A tryptophan lies among charged side chains on the β-strands of the target, the PLAT domain of rabbit polyunsaturated fatty acid lipoxygenase ALOX15. The binder modelled against this surface is a 123-residue nanobody.

Target sequence: GVYRVCVSTGASIYAGSKNKVELWLVGQHGEVELGSCLRPTRNKEEEFKVNVSKYLGSLLFVRLRKKHFLKEDAWFCNWISVQALGAAEDKYWFPCYRWVVGDGVQSLPVGTGC

Starting nanobody: DVQLVESGGGLVQPGGSLRLSCAASGRTSSLIVMGWFRQAPGKEREFIGAINLRTGTLYYALSEYGRFTISRDNSKNTLYLQMNSLRPEDTAVYYCAARRDSPSFYAEDYDYWGQGTLVTVSS

Predicted complex (target, then binder):
């Protein structure tokens, strides 16, 4: 499937991250590891598109992990949105609204609204 | 160690097609990802797409959506990039890259690189 991924980073002075962020898309029929695909910039909405050869169905949640941890390097993630491109324009909202610290894997379940 | 050798580059007219090949040799059994990047003059290397060798999953940067296809021949340790509907903006040196870790859109994460093959799209 083809996906447009948009990531919103908070506006405070240290909200961005110097670390790359790894993402997974998790759907009804499986998941895919996108790998390191994002380096979040403060107060930006950043977008990329990716075509993956695996069929996922409707998205249920995303996973994220900062690849490399620095003590002072935290990321304030507002949200991630994922839009499936194709016949139906399914758009999925993954609210976060918290500081992502450390290098642990975090899961963001799909929310309501767009 | 791992050696990557690209081939198939050349001069092509707009609208034309090329198939690039990347032959991998050496200690290839622990590679996790192989992929393609390109670098136009004066620009940074741009991610085109990759394959996860463990799962077979293909990843493409969407700027080339529908025009470029990645495939492989595991028996020959060869990765292919089929490029269709070529445009002058596709003129670049095309690089094959590989790594022993999860996928990445970022060139600095790749451990092994070919020397590149030039593709020129011009009338």
């Amino acid at each position: 499937g083809v996906y447009r991924v948009c990531v919103s980073t908070g506006a405070s002075i240290y909200a961005g991250s110097k670390n790359k962020v790894e993402l997974w898309l998790v759907g009804q029929h499986g998941e895919v590891e996108l790998g390191s695909c994002l380096r979040p910039t403060r107060n930006k909405e950043e977008e990329f598109k990716v075509n993956v050869s695996k069929y996922l169905g409707s998205l249920l949640f995303v996973r994220l992990r900062k690849k490399h941890f620095l003590k002072e390097d935290a990321w304030f993630c507002n949200w991630i949105s994922v839009q499936a491109l194709g016949a139906a324009e399914d758009k999925y909202w993954f609210p976060c609204y918290r500081w992502v610290v450390g290098d642990g894997v975090q899961s963001l379940p799909v929310g309501t609204g767009c | 160690d791992v050696q990557l050798v690209e081939s198939g580059g050349g001069l092509v007219q707009p609208g034309g097609s090329l198939r690039l090949s990347c032959a991998a040799s050496g200690r290839t059994s622990s590679l996790i990802v192989m992929g393609w990047f390109r670098q136009a003059p004066g620009k940074e290397r741009e991610f085109i797409g990759a394959i996860n060798l463990r799962t077979g999953t293909l990843y493409y940067a969407l700027s080339e959506y529908g025009r470029f296809t990645i495939s492989r021949d595991n028996s020959k340790n060869t990765l292919y990039l089929q490029m269709n509907s070529l445009r002058p903006e596709d003129t670049a040196v095309y690089y094959c890259a590989a790594r022993r870790d999860s996928p990445s859109f970022y060139a600095e994460d790749y451990d092994y690189w070919g020397q590149g093959t030039l593709v020129t799209v011009s009338s």

Every structure and binding outcome here is a computed prediction, with no measurement behind it. Residues are numbered sequentially along each chain, not by an antibody scheme.

At the start, the binder's CDR2 and adjoining framework lie along the target's Lys49 to Ser53, while CDR3 meets its Gly35 to Arg39 and nearby Lys20. Each round alters the running best, initially this design.

## Round 1: S102R

Where does S102R stand relative to the running best? Level with it in predicted binding, so it is not kept. In CDR3, Ser102 hydrogen-bonds to the target's Glu22. Arginine forms salt bridges with both Glu22 and Glu33, but approaches the target's positive Arg65. That repulsion, and contacts lost by the binder's Tyr106, may offset the gain.

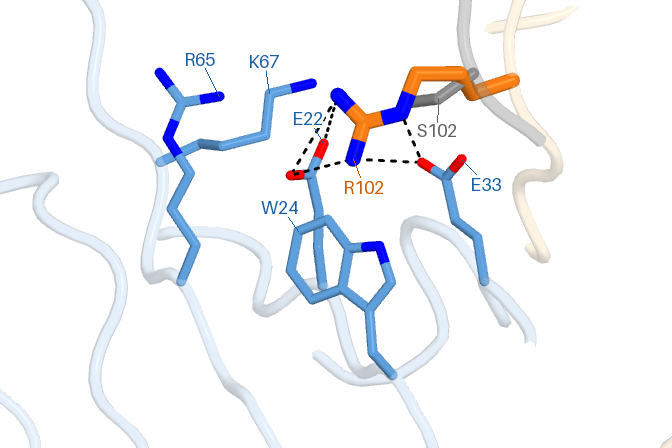
S102R, with the old side chain gray, the new one orange, and target residues including Glu22, Glu33 and Arg65 blue. Dashes in these pictures mark polar contacts in a single prediction; the text follows the consensus of the predictions, so the two can differ.

## Round 2: T57I and L58E

Might T57I with L58E bind more poorly? No, similar binding is expected, and the running best stays. In CDR2, Thr57 only grazes the target, whereas isoleucine rests against its Val32 and Val52. Binder position 58 switches its backbone pairing from the target's Ser53 to Asn51. The pose shifts, however, and CDR3 loses its backbone bonds to target Ser36, possibly cancelling any benefit.

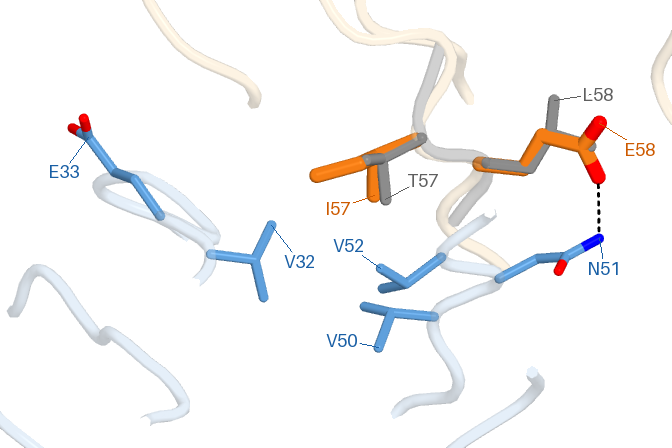
T57I and L58E near target Val32, Asn51 and Val52, with the old binder laid onto the new pose.

## Round 3: Y106D and E108A

Would Y106D with E108A hold the target more firmly? No, far less firmly, by prediction, and both are dropped. In CDR3, Tyr106 lies against the target's Lys20 and Ser36 to Leu38, while Glu108 forms salt bridges with its Lys20 and Arg39. The variant has no reliable pose. Losing both ring packing and charge pairing could explain the result, but their shares cannot be separated.

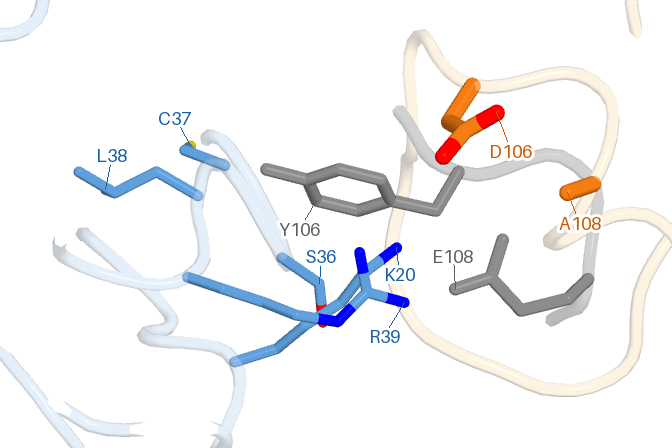
Y106D and E108A beside target Lys20 and Ser36 to Arg39.

## Round 4: E108D

Does E108D make a weaker binder? No, predicted binding is about unchanged, and glutamate stays. The shorter aspartate keeps the salt bridge to target Arg39 but lets go of Lys20. The binder's Asp109 also picks up Arg39, and its Tyr106 rearranges its contacts, suggesting that this acidic stretch has some room to adjust.

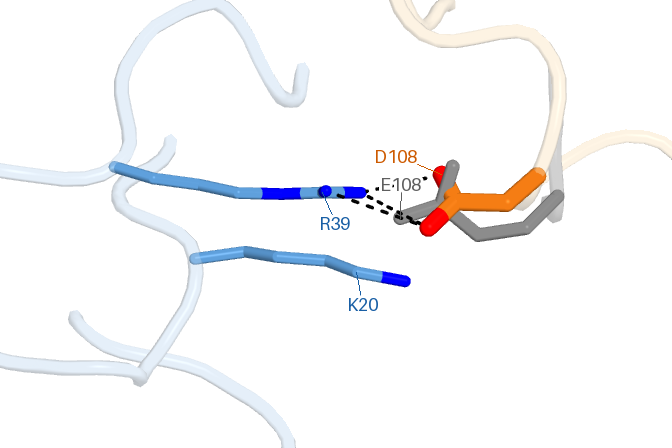
E108D beside target Lys20 and Arg39.

## Round 5: L58E and P103V

How does L58E with P103V compare with the running best? It is predicted to be level and is set aside. Glu58 again engages the target's Asn51. In CDR3, valine preserves Pro103's backbone bond to target Ser36 but loses its fit against Gly35, and the binder's Tyr106 sheds contacts. A gain in one loop may be masking a cost in the other.

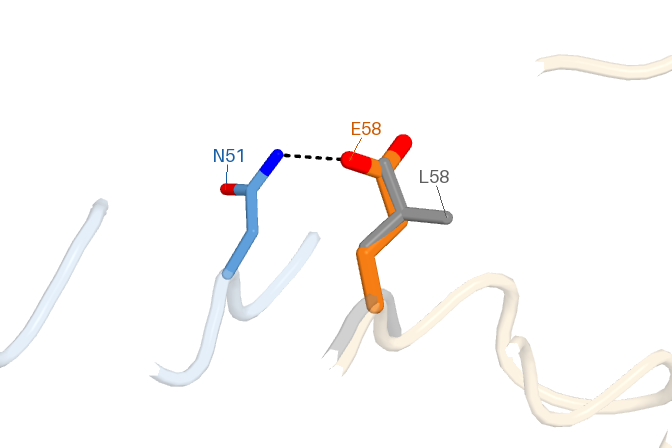
L58E beside target Asn51, with the old binder laid onto the new pose.

## Round 6: T57F and L58H

Should we expect poorer binding from T57F with L58H? Probably, though the prediction is uncertain, and neither is kept. Phe57 leans on the target's Lys54, while His58 repeats leucine's contacts with target Ser53. Farther away, the binder's Glu108 and Asp109 stop packing against target Lys20. The local contacts offer no clear explanation.

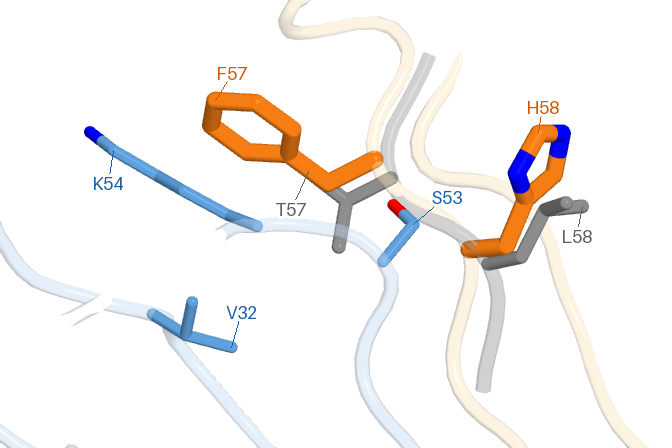
T57F and L58H near target Val32, Ser53 and Lys54.

## Round 7: S102K and F105T

Would S102K with F105T give a firmer hold? No, the modelled hold is weaker, so the start remains the running best. Lys102 pairs with the target's Glu22 and Glu33 much as arginine does. Thr105 keeps the backbone bond to target Ser36 but lacks phenylalanine's contact with Cys37 and Phe48. Since the similar S102R comes out level, the missing ring is the likelier cause, though it is not tested alone.

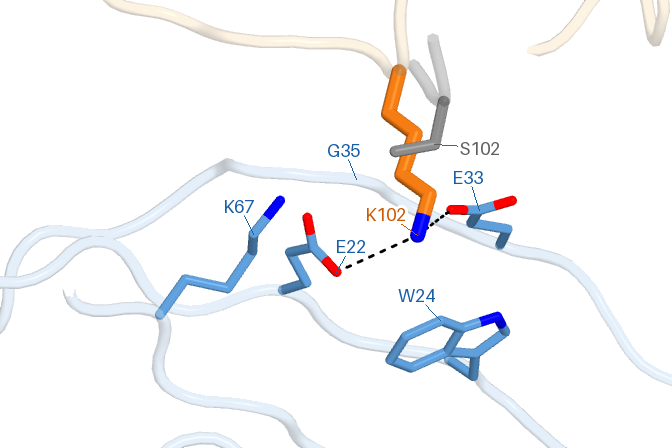
S102K near target Glu22, Trp24 and Glu33.

## Round 8: L58K and Y106N

Do L58K and Y106N weaken the binder? Yes, predicted binding is far weaker, and both are discarded. Lysine adds a charge where Leu58 meets target Ser53. Asparagine is polar, but probably too short to copy Tyr106's hydrogen bonds to the backbone of target Leu38 and Arg39. No dependable pose shows what either new residue does.

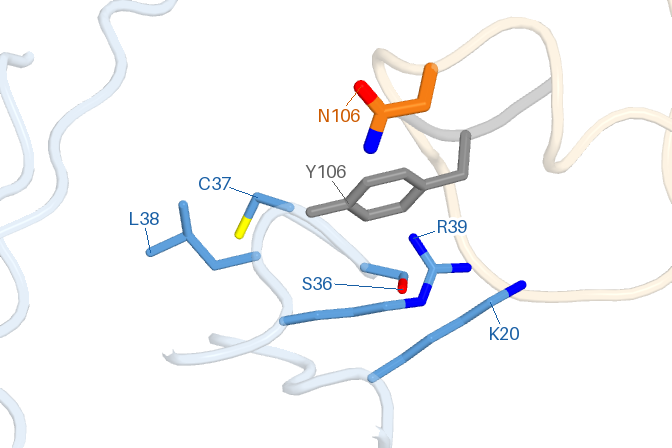
Y106N beside target Lys20 and Ser36 to Arg39.

## Round 9: Y106K

Where does Y106K alone stand? Far behind the running best in predicted binding, so tyrosine stays. This isolates binder position 106. Although the pose is unresolved, lysine plausibly fails both by removing the ring and by bringing positive charge toward the target's Lys20 and Arg39. Variants with acidic and neutral replacements also fare badly, which points to the loss of tyrosine itself.

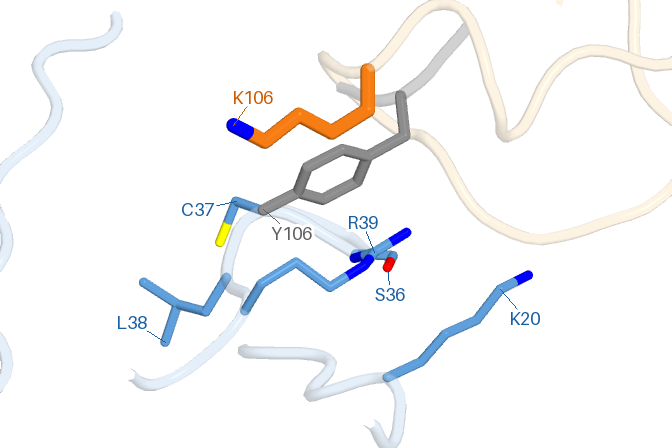
Y106K beside target Lys20 and Ser36 to Arg39.

## Round 10: L58E

Might L58E alone bind more poorly? No, it is expected to bind better, and it becomes the running best. Leu58 pairs with the target's Ser53. Glutamate instead pairs backbone to backbone with target Asn51, lies against it and adds a further hydrogen bond, while the binder's Thr57 settles onto target Val32. A side chain that accepts hydrogen bonds seems to suit the asparagine. In rounds 2 and 5, the accompanying changes apparently hide this benefit.

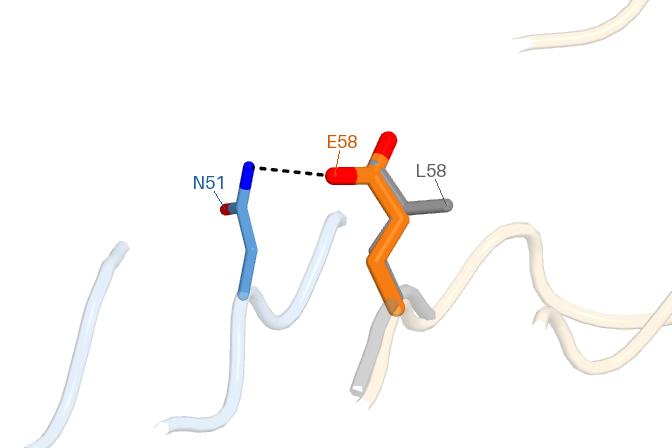
L58E and target Asn51, with the old binder superimposed on the new pose.

## Round 11: F105Y and Y106F

Would F105Y with Y106F grip more firmly? No, a looser grip is predicted, and the swap is rejected. Both binder rings keep their packing partners, but Phe106 has no hydroxyl to bond with the backbone of target Leu38 and Arg39. That loss is the likeliest cause, although the new hydroxyl on Tyr105 may contribute, as may a lost bond between binder Thr55 and target Ser53.

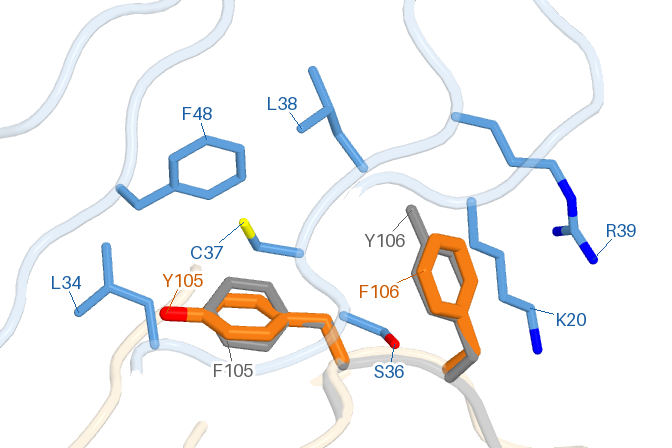
F105Y and Y106F near target Cys37, Leu38, Arg39 and Phe48.

## Round 12: E58N and P103T

Do E58N and P103T make a weaker binder? Yes, far weaker in the prediction, so neither carries forward. Both positions keep their backbone pairing. However, Asn58 loses glutamate's additional hydrogen bond and packing with target Asn51, and Thr103 loses proline's contact with target Gly35. The binder's Glu108 also parts from target Arg39. Backbone pairing alone appears insufficient, though either change could dominate.

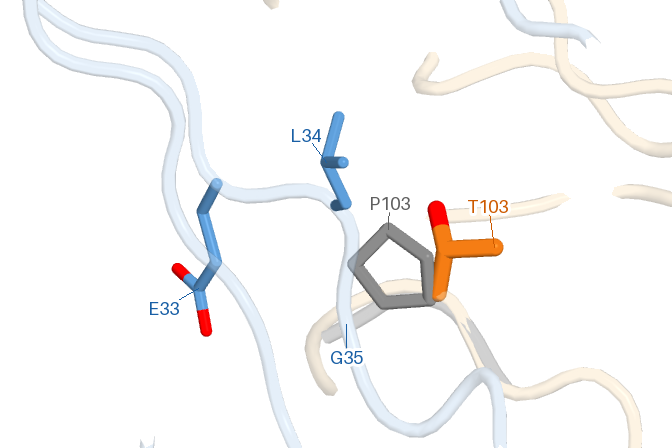
P103T beside target Glu33, Leu34 and Gly35.

## Round 13: D101G and S102R

Where does D101G with S102R place? Slightly ahead in predicted binding, making it the running best. Neither aspartate nor glycine at binder position 101 has a lasting target contact. Ser102 by now only brushes the target's Glu22 and Glu33, whereas arginine forms salt bridges with both, despite nearby Arg65 and Lys67. Unlike in round 1, the binder's Tyr106 keeps its contacts. Glycine's flexibility or the presence of Glu58 might help the binder accommodate arginine.

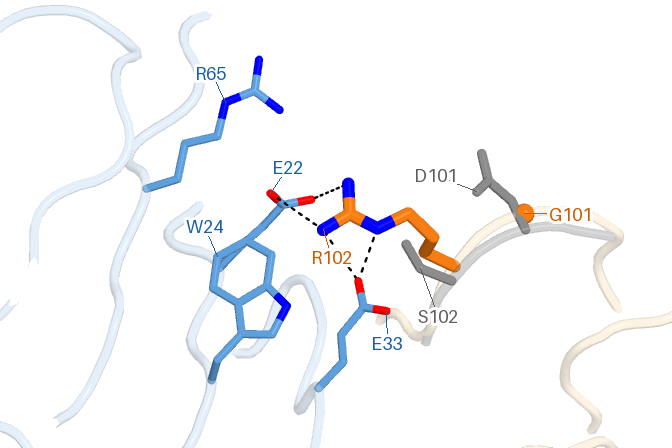
D101G and S102R with target Glu22, Trp24, Glu33 and Arg65.

## Round 14: R100G

Is R100G likely to bind more poorly? No, computed binding is similar, and arginine is retained. Neither residue at this CDR3 position steadily touches the target. Elsewhere, the binder's Glu64 gains a salt bridge to target Lys49 while its Tyr65 loses contact there, part of a reshuffle with no evident net effect.

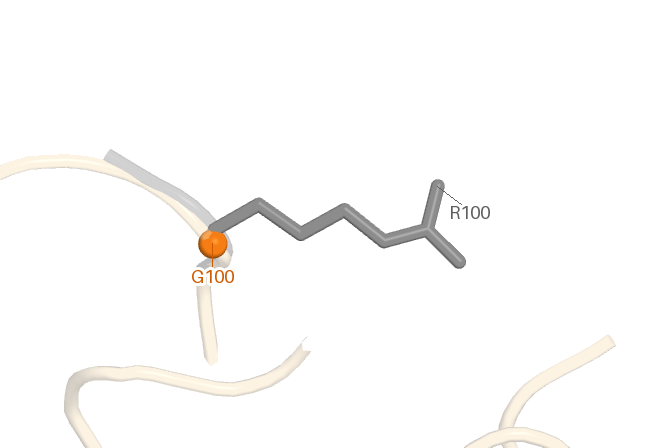
R100G, with no target residue close enough to draw.

## Round 15: G56N and G101D

Would G56N with G101D hold on more firmly? No, about as firmly as before in the model, so the running best stands. In CDR2, Gly56 skims target Asn51, and asparagine merely skims Asn51 and Ser53. The restored Asp101 has no stable target partner. This hints that the binder's Gly101 is not essential.

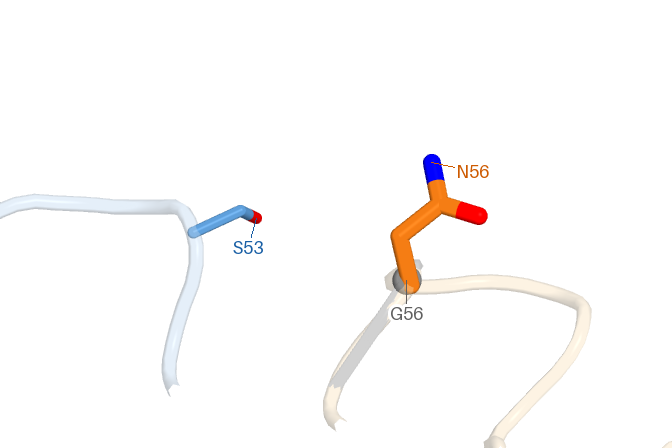
G56N near target Ser53.

## Round 16: I32K and T55G

Do I32K and T55G weaken binding? No, it is predicted to stay about the same, and neither is adopted. Binder position 32, in CDR1, makes no persistent target contact with either side chain. Position 55 bonds to target Ser53 through its backbone, which glycine can do as well as threonine.

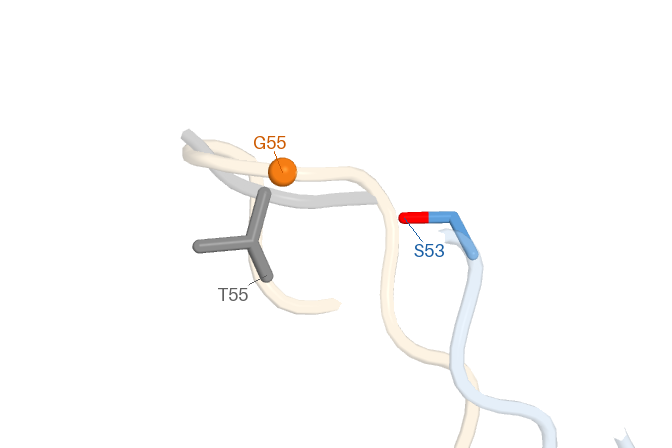
T55G near target Ser53.

## Round 17: G56N and A107E

How does G56N with A107E rank? Slightly ahead in predicted binding, and both join the running best. Asn56, like glycine, makes only glancing contact near target Asn51, and neither alanine nor glutamate at CDR3 position 107 steadily meets the target. The contacts do not explain the gain, although longer-range attraction to the target's Lys20 and Arg39 is conceivable.

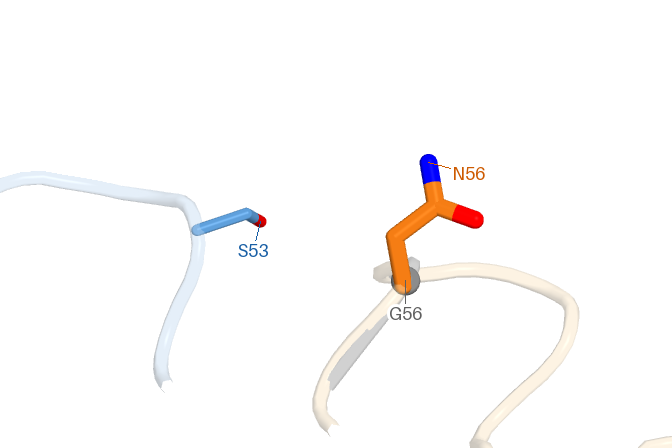
G56N beside target Ser53.

## Round 18: R102H and P103I

Might R102H with P103I bind more poorly? Yes, far poorer binding is expected, and the pair is dropped. Histidine, shorter and mostly neutral, replaces arginine's salt bridges to target Glu22 and Glu33 with a hydrogen bond to Glu33. Ile103 keeps the backbone bond to target Ser36 and touches Leu34 and Gly35, but lacks proline's rigidity. Lost charge pairing and a looser loop may both contribute.

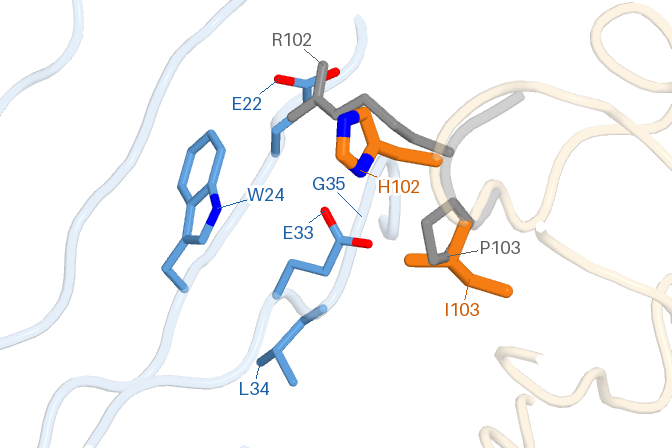
R102H and P103I near target Glu22, Glu33, Leu34 and Gly35.

## What the predictions favor

The overall best is the round 17 design, carrying G56N, L58E, D101G, S102R and A107E. It is predicted to bind far better than the start, with a confidently modelled interface.

Its sequence: DVQLVESGGGLVQPGGSLRLSCAASGRTSSLIVMGWFRQAPGKEREFIGAINLRTNTEYYALSEYGRFTISRDNSKNTLYLQMNSLRPEDTAVYYCAARRGRPSFYEEDYDYWGQGTLVTVSS

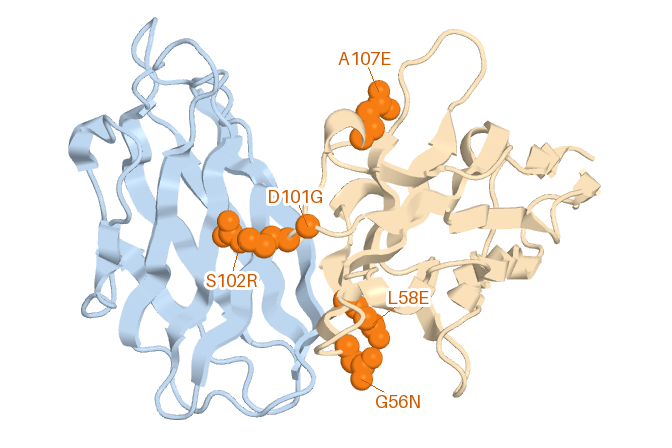
The whole final complex, with the target pale blue, the binder pale orange, and side chains that differ from the start as orange spheres.

The predictions favor a binder that pairs its backbone with two target strands. Along one, the binder's Glu58 and Tyr60 pair with Asn51 and Lys49, while its Tyr59 rests on target Leu34 and Val50. Glutamate is the preferred side chain at 58, and the only change shown to help on its own.

Along the other strand, the binder's Pro103 and Phe105 pair with target Ser36. Proline and an aromatic ring seem to suit these positions, though both are only tested alongside other changes. The clearest preference is for tyrosine at 106, offering a ring to pack and a hydroxyl to reach the target's backbone. Around it, the favored design matches charges, with arginine at 102 facing the target's Glu22 and Glu33, and acids at 108 and 109 near its Lys20 and Arg39.

The predictions argue against replacing the binder's Tyr106, removing the ring at 105, or giving up Pro103 together with Glu58 or Arg102. They suggest little to gain from the changes tried at binder positions 32, 55 and 100.